# Mutating a nanobody against phosphoribosyl-ATP pyrophosphatase

Target, phosphoribosyl-ATP pyrophosphatase: MKQSLAVKTFEDLFAELGERARTRPAGSATVAALDGGVHGLGKKILEEAGEVWLAAEHESDDALAGEISQLLYWTQVLMTARGLSLDDVYRKL

Starting nanobody: QVQLQESGGGVVGPGGSLRLACAFSGRTDDIKSMAWFRQTPGEERDFVAAIFFDIGRTSYGDFVEGRFTITRDNAKNTVNLQMNFLKPEDTADYYCAAIRGPDMVGGADYWGQGTQVTVSS

Backbone model:
């Protein structure tokens, strides 16, 4: 019951994105984003960071959580594009 | 919450062209991408094309071979599939799909009713 409806962690998402990058399933937005290059990913990260800020100031908790989740996703796509592991990032915390 | 309506299907001879349209309405502000799939009786739906709103890129199934083009008309909230050089193998029901999540690997969130494309001599 809690499979796909269970909370997907940052680690779970990263593993999923890595698999998509490797297998390149047709219709994957992640694959299309990776093919677009790091410049486009950087722009998406800035865009989502702005949306998080606006949501924090002016929108509901639910909208804010949605924007934060988008920022996390785009950050992981960038990590995947640059070959960074979770440990590479965690050791800087 | 999201309504999808396909149009433009029909009967055409081999080598012909058709333009499918998918109008989407309702709570569309968080739709991340739109896609077309096709299905023949007894088979699973095949991916045809997608347009990813957030990144402005498109993707096509291998069988398309450059013959189809997906586009978005922002003013009309429609996504179109221009289908050229149609082959009998392209005969199928064509479905529009909408995706809220960052990636459609887990399937589409909303589906249209389908429009039939028949390519026959």
């Amino acid at each position: 019951m809690k499979q796909s409806l269970a909370v997907k962690t940052f680690e779970d998402l990263f593993a999923e994105l890595g698999e998509r990058a490797r297998t390149r399933p047709a219709g994957s937005a992640t694959v299309a984003a990776l093919d677009g290059g790091v410049h486009g990913l950087g722009k998406k990260i800035l865009e989502e960071a702005g949306e998080v800020w606006l949501a924090a100031e002016h929108e509901s908790d639910d909208a804010l959580a949605g924007e934060i989740s988008q920022l996390l996703y785009w950050t992981q796509v960038l990590m995947t594009a640059r070959g960074l592991s979770l440990d590479d990032v965690y050791r800087k915390l | 919450q999201v309504q999808l309506q396909e149009s433009g299907g029909g009967v055409v001879g081999p080598g012909g062209s058709l333009r499918l349209a998918c109008a989407f309405s309702g709570r569309t502000d968080d739709i991340k991408s739109m896609a077309w799939f096709r299905q023949t009786p007894g088979e699973e739906r095949d991916f045809v094309a997608a347009i990813f709103f957030d990144i402005g890129r498109t993707s096509y199934g291998d069988f398309v071979e450059g013959r189809f083009t997906i586009t978005r008309d922002n003013a009309k909230n429609t996504v179109n599939l221009q289908m050229n050089f149609l082959k009998p193998e392209d005969t199928a029901d064509y479905y529009c799909a909408a995706i809220r999540g960052p990636d459609m690997v887990g399937g589409a969130d909303y589906w249209g009713q389908g429009t039939q494309v028949t390519v026959s001599s």

Numbering is sequential along each chain, without an antibody scheme. All structures and binding outcomes here come from computed models of the complex, not from measurement.

The site combines a target loop, Ala26 to Ser28, with nearby helices. The nanobody's framework Phe47 rests on that loop, CDR2 reaches target Ala32, Ala33, Lys44 and Trp74, and CDR3 extends toward target Arg20 and Tyr73. Each step is compared with the parent sequence, the best design so far.

## Step 1: Phe52Tyr

Phe52 in CDR2 lies across target Gly27, Ser28, Ala29 and Ala32. Predicted affinity is essentially unchanged, and the parent keeps phenylalanine. Tyrosine retains most of the packing and hydrogen-bonds to the Gly27 backbone, with no evident net benefit.

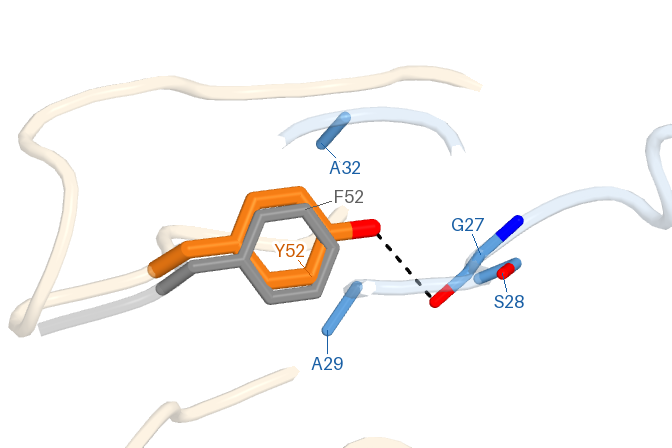
Phe52Tyr beside target Gly27, Ser28, Ala29 and Ala32, with the old side chain gray, the new one orange and the target's residues blue. Only one of the repeated predictions is pictured each time, with dashes for its possible hydrogen bonds; the text goes by what most predictions agree on, which may be fewer bonds.

## Step 2: Ser59Val

Ser59 in CDR2 only grazes target Gly27. The modelled interface deteriorates sharply, so serine stays. The variant has no reliable placement on the target; perhaps a branched, nonpolar side chain fits poorly beside the loop's backbone.

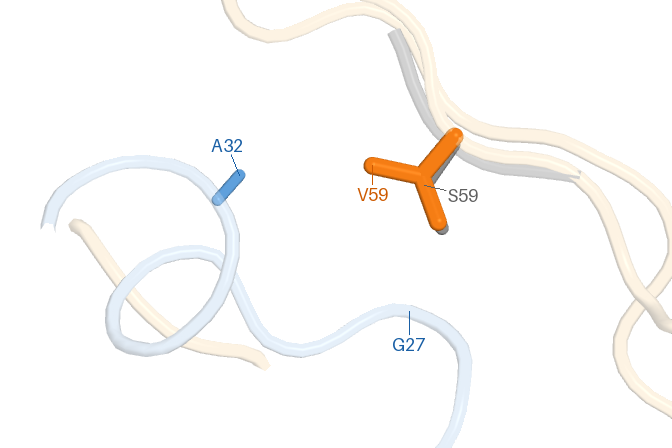
Ser59Val near target Gly27 and Ala32.

## Step 3: Gly101Arg + Pro102Asp + Met104Phe + Val105Asp

In CDR3, Gly101 has no lasting contact, while Pro102 touches target Tyr73, Met104 touches Gly27 and Val105 touches Arg20. The modelled interaction gets stronger, and this becomes the parent sequence.

Asp105 forms a salt bridge with target Arg20. Asp102 meets target Gln70, Tyr73 and Trp74, hydrogen-bonding to the last, though it sits near the like charge of Glu48. Phe104 stays on Gly27, and Arg101 finds no steady partner. The new polar contacts may help, but no single mutation can be credited.

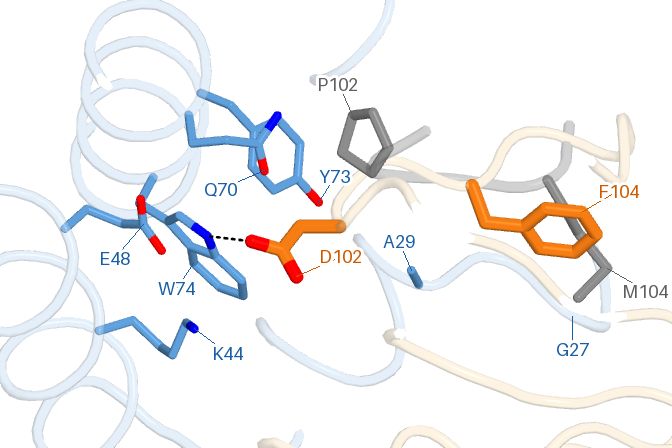
Pro102Asp and Met104Phe with target Gly27, Glu48, Gln70, Tyr73 and Trp74.

## Step 4: Asp54Leu + Asp102Val + Asp103Thr + Asp105Glu

Asp54 in CDR2 pairs with target Lys44, and Asp105 with Arg20. Asp102 contacts target Gln70, Tyr73 and Trp74, and Asp103 touches Tyr73. Predicted affinity is much lower, and the parent stands. No dependable complex emerges. Losing several polar contacts at once could be responsible.

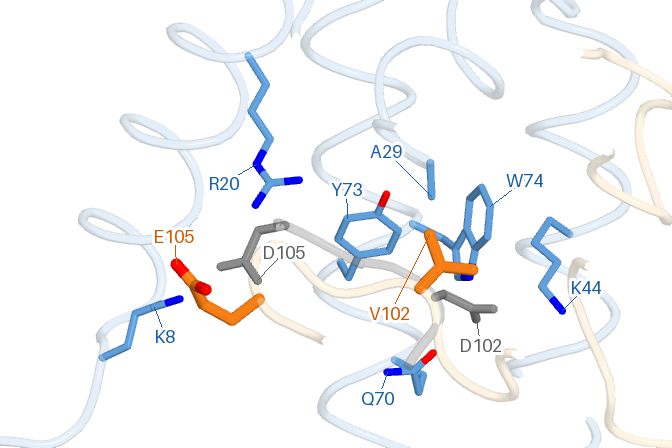
Asp102Val and Asp105Glu with target Arg20, Gln70, Tyr73 and Trp74.

## Step 5: Phe104Tyr

Phe104 rests against target Gly27. The modelled interaction is about as strong as before, so phenylalanine remains. The nanobody shifts, placing Tyr104 against target Leu13 and Tyr73 with a backbone hydrogen bond to Arg20. Contacts lost by the binder's Ser59, Asp102 and Asp103 may offset these gains.

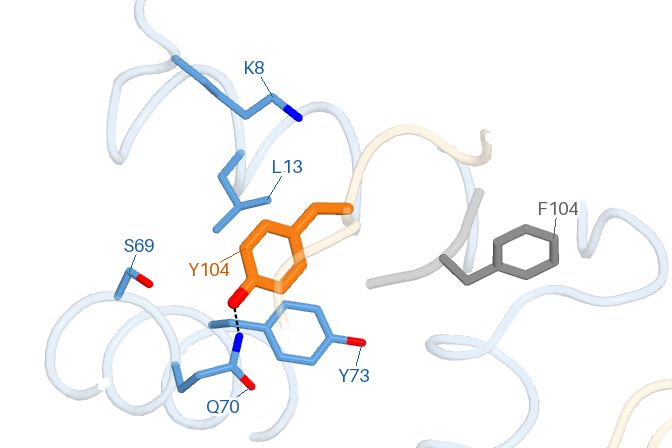
Phe104Tyr near target Leu13 and Tyr73, with the old binder laid onto the new pose.

## Step 6: Asp54Gly + Ile55Arg + Ser59Ile + Asp103Tyr

Asp54 pairs with target Lys44, Ile55 covers Ala32 and Ala33, Ser59 hydrogen-bonds to the Gly27 backbone, and Asp103 touches Tyr73. The modelled interface deteriorates badly, and none of the mutations is kept. The binding position becomes uncertain. Arginine near target Lys44 is one possible cause among several.

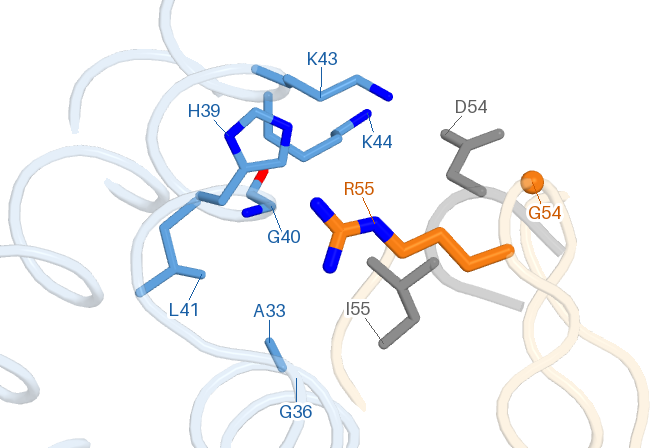
Ile55Arg and Asp54Gly near target Ala33, Gly36 and Lys44, with the variant laid onto the earlier pose.

## Step 7: Asp103Asn

Asp103 in CDR3 touches target Tyr73. With the neutral amide, predicted affinity is much higher, giving a new parent sequence.

Asn103 itself has no steady contact, but the pose shifts. The binder's Arg101 now forms salt bridges with target Glu48 and Glu67 and a backbone hydrogen bond with Gln70. Its Phe104 lies against target Ser69, Gln70 and Tyr73. The salt bridge from Asp54 and the hydrogen bond from Ser59 disappear. Removing a negative charge may let CDR3 settle beside the acidic patch, so the benefit appears indirect.

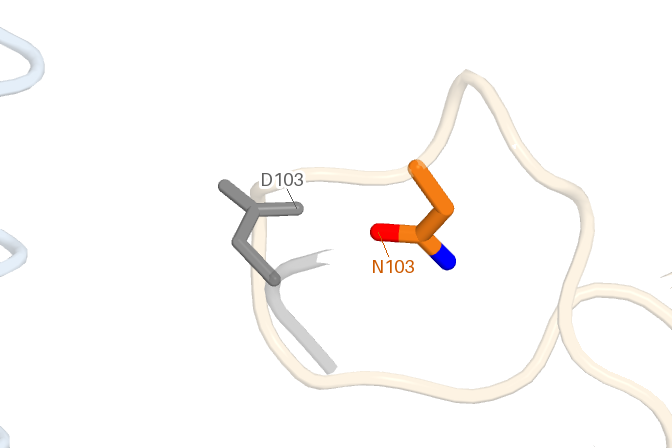
Asp103Asn with the old binder laid onto the new pose and no target residue close enough to draw.

## Step 8: Phe104Gly

Phe104 packs against target Ser69, Gln70 and Tyr73, and its backbone hydrogen-bonds to Arg20. The modelled interaction gets far weaker, so the ring stays. The model cannot settle on a complex, probably because glycine removes a broad packing surface and loosens CDR3.

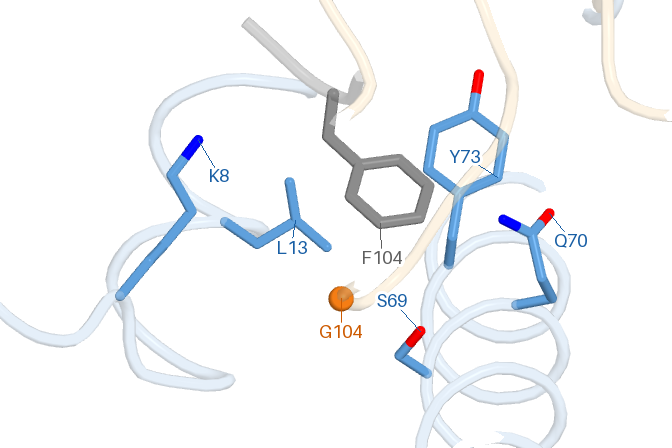
Phe104Gly near target Ser69, Gln70 and Tyr73, with the variant laid onto the earlier pose.

## Step 9: Arg57Gly

Arg57 in CDR2 hydrogen-bonds to the backbone of target Ala32 and lies along Asp35 and Gly36. Predicted affinity is lower, and arginine is retained. Glycine makes no lasting contact, which suggests that the long side chain helps secure this edge of the site.

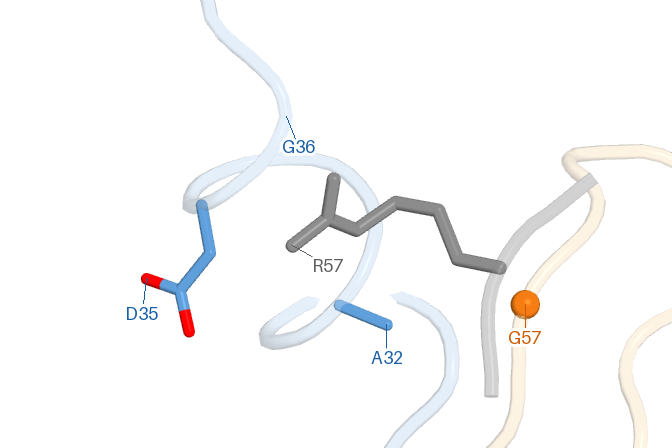
Arg57Gly beside target Ala32, Asp35 and Gly36.

## Step 10: Asp102Asn

Asp102 now just brushes target Gln70. The modelled interface holds about level, and the parent keeps aspartate. Asparagine makes the same faint contact, so the charge here seems to matter little.

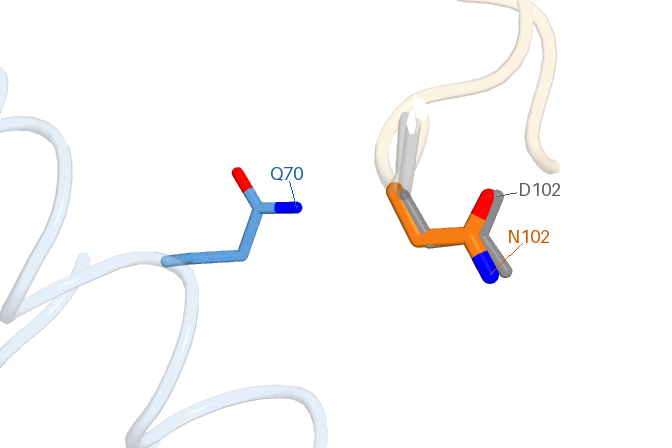
Asp102Asn beside target Gln70.

## Step 11: Ile55Gln

Ile55 in CDR2 nestles among target Ala32, Ala33, Lys44 and Trp74. Predicted affinity is far lower, so isoleucine stays. Gln55 has no steady contact, although the binder's Asp54 regains its salt bridge with Lys44. A polar amide is probably a poor match for this largely nonpolar patch.

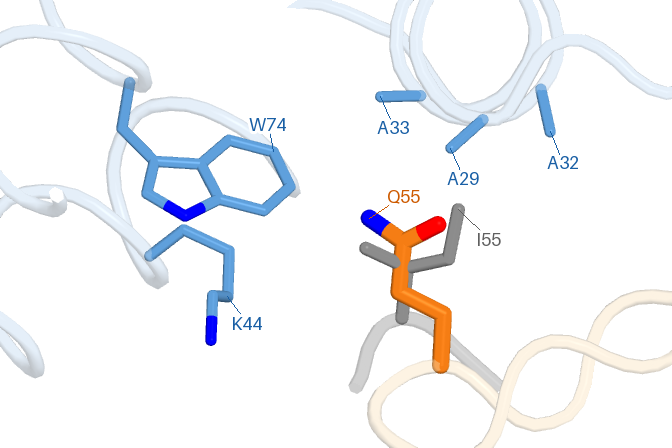
Ile55Gln among target Ala32, Ala33, Lys44 and Trp74.

## Step 12: Phe52Leu

Phe52 covers target Ser28, Ala29 and Ala32. The modelled interaction gets much weaker, and the mutation is dropped. No convincing pose is found. Since tyrosine was tolerated earlier, this surface seems to need a flat ring and not merely a hydrophobic side chain.

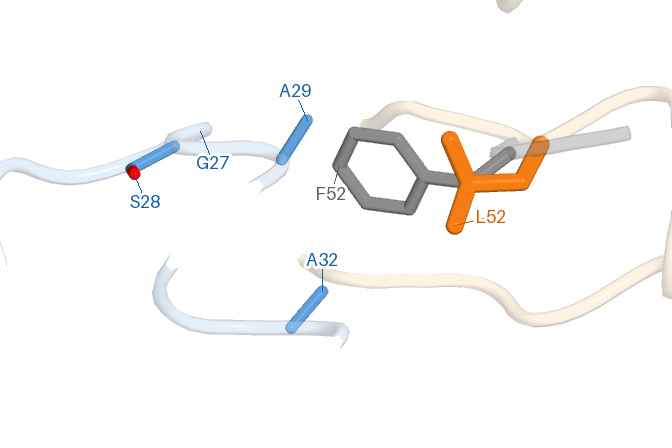
Phe52Leu near target Ser28, Ala29 and Ala32, with the variant laid onto the earlier pose.

## Step 13: Ile55Thr

Ile55 sits against target Ala32, Ala33, Lys44 and Trp74. The modelled interface deteriorates severely, leaving the parent in place. The variant has no well-defined position on the target. Threonine keeps the branching but is smaller and more polar, so, as with glutamine, lost nonpolar packing is the likely cause.

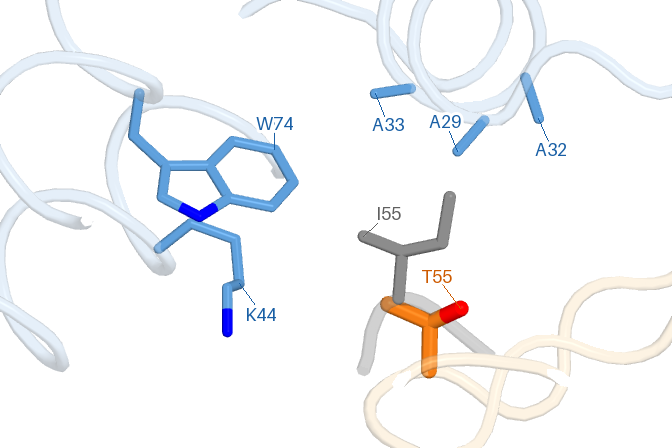
Ile55Thr near target Ala32, Ala33, Lys44 and Trp74, with the variant laid onto the earlier pose.

## Step 14: Asp54Val

Asp54 makes only glancing contact with target Lys44 and Trp74. Predicted affinity is much lower, and aspartate remains. The model yields no trustworthy complex, which such faint contacts do not explain. Aspartate may help shape CDR2.

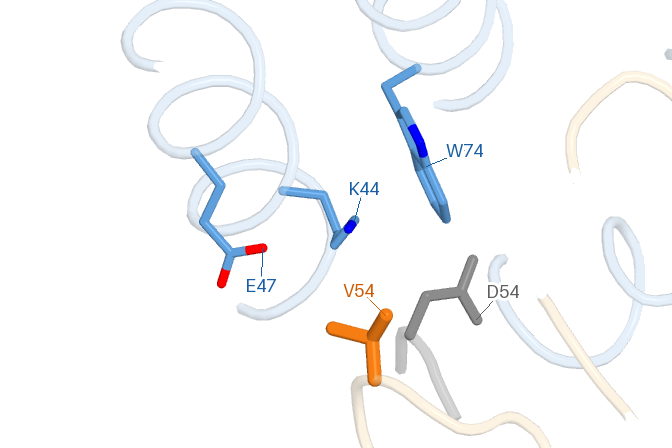
Asp54Val near target Lys44, Glu47 and Trp74, with the variant laid onto the earlier pose.

## Step 15: Phe52Tyr + Arg57His + Arg101Lys + Asp102His

Phe52 covers target Ser28, Ala29 and Ala32, and Arg57 hydrogen-bonds to the Ala32 backbone. Arg101 bridges target Glu48 and Glu67, while Asp102 grazes Gln70. The modelled interaction gets far weaker, and the parent is unchanged.

Tyr52 again bonds to the Gly27 backbone, His57 touches only Gly36, and His102 touches Gly66. Lys101 keeps the backbone bond to Gln70 but neither salt bridge. Losing both arginines' side-chain bonds is a plausible cause, though the mutations cannot be separated.

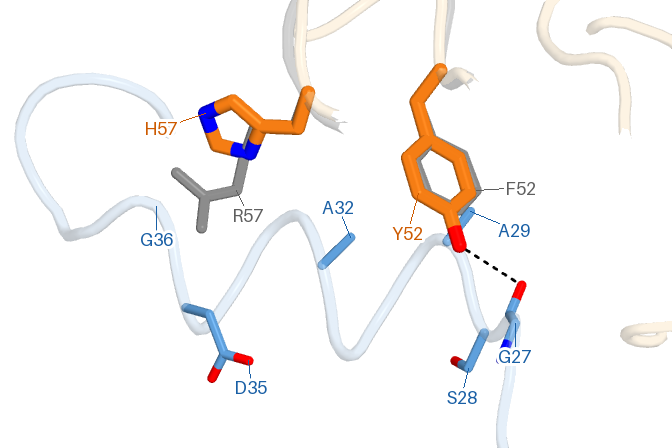
Phe52Tyr and Arg57His with target Gly27, Ala29, Ala32, Asp35 and Gly36.

## Step 16: Asp54Ser + Arg57Lys + Arg101Gly + Phe104Val

Asp54 skims target Lys44 and Trp74, Arg57 holds the Ala32 backbone, Arg101 pairs with Glu48 and Glu67, and Phe104 meets Ser69, Gln70 and Tyr73. The modelled interface deteriorates greatly, so the set is discarded. No reliable pose remains, probably because several anchors change together.

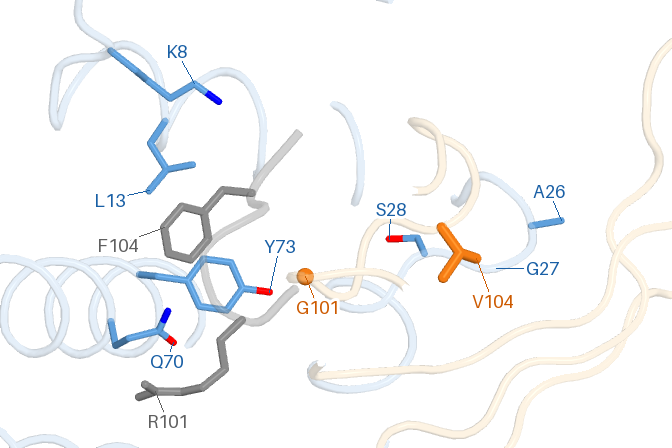
Phe104Val and Arg101Gly near target Leu13, Gln70 and Tyr73, with the variant laid onto the earlier pose.

## Step 17: Ala108Tyr

Ala108 in CDR3 has no lasting contact with the target. Predicted affinity is higher, and tyrosine joins the parent sequence. Tyr108 hydrogen-bonds to the backbone of target Gly27, apparently spanning a gap too wide for alanine.

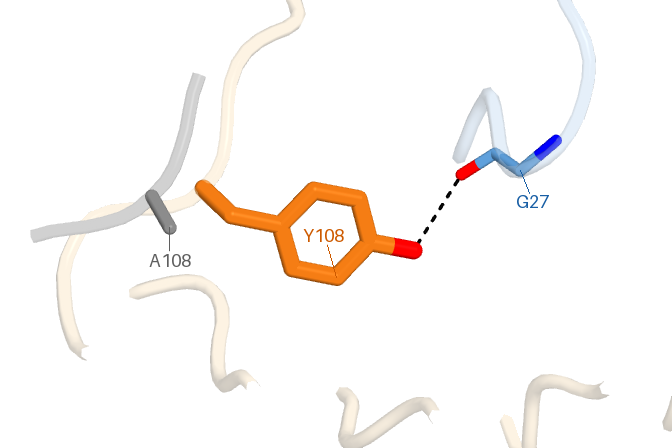
Ala108Tyr beside target Gly27.

## The resulting design

The best design carries Gly101Arg + Pro102Asp + Asp103Asn + Met104Phe + Val105Asp + Ala108Tyr, all in CDR3. Its interface is modelled with confidence, and its predicted affinity is much higher than at the start.

Final nanobody: QVQLQESGGGVVGPGGSLRLACAFSGRTDDIKSMAWFRQTPGEERDFVAAIFFDIGRTSYGDFVEGRFTITRDNAKNTVNLQMNFLKPEDTADYYCAAIRRDNFDGGYDYWGQGTQVTVSS

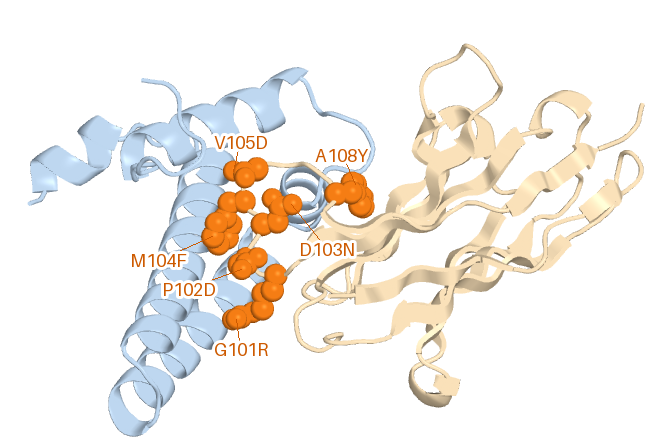
The final complex, with the target pale blue, the binder pale orange and side chains that differ from the start as orange spheres.

## What this target wants from a binder

The predictions favor keeping the original CDR2: an aromatic ring at 52 over target Ser28, Ala29 and Ala32, nonpolar isoleucine at 55 against Ala32, Ala33 and Trp74, and arginine at 57 reaching the Ala32 backbone. Framework Phe47 also rests on the target loop, but was never varied.

In CDR3, they favor arginine at 101 facing target Glu48 and Glu67, asparagine over aspartate at 103, an aromatic ring at 104 against Gln70 and Tyr73, and tyrosine at 108 reaching Gly27. Position 102 accepts aspartate or asparagine. The binder's Asp105 ends up paired with target Lys8 but close to Glu16, and its own contribution was never isolated.

The models argue against leucine at 52, polar residues at 55, and glycine at 57 or 104. They also disfavor valine at 54 or 59, even though the residues it replaces barely meet the target.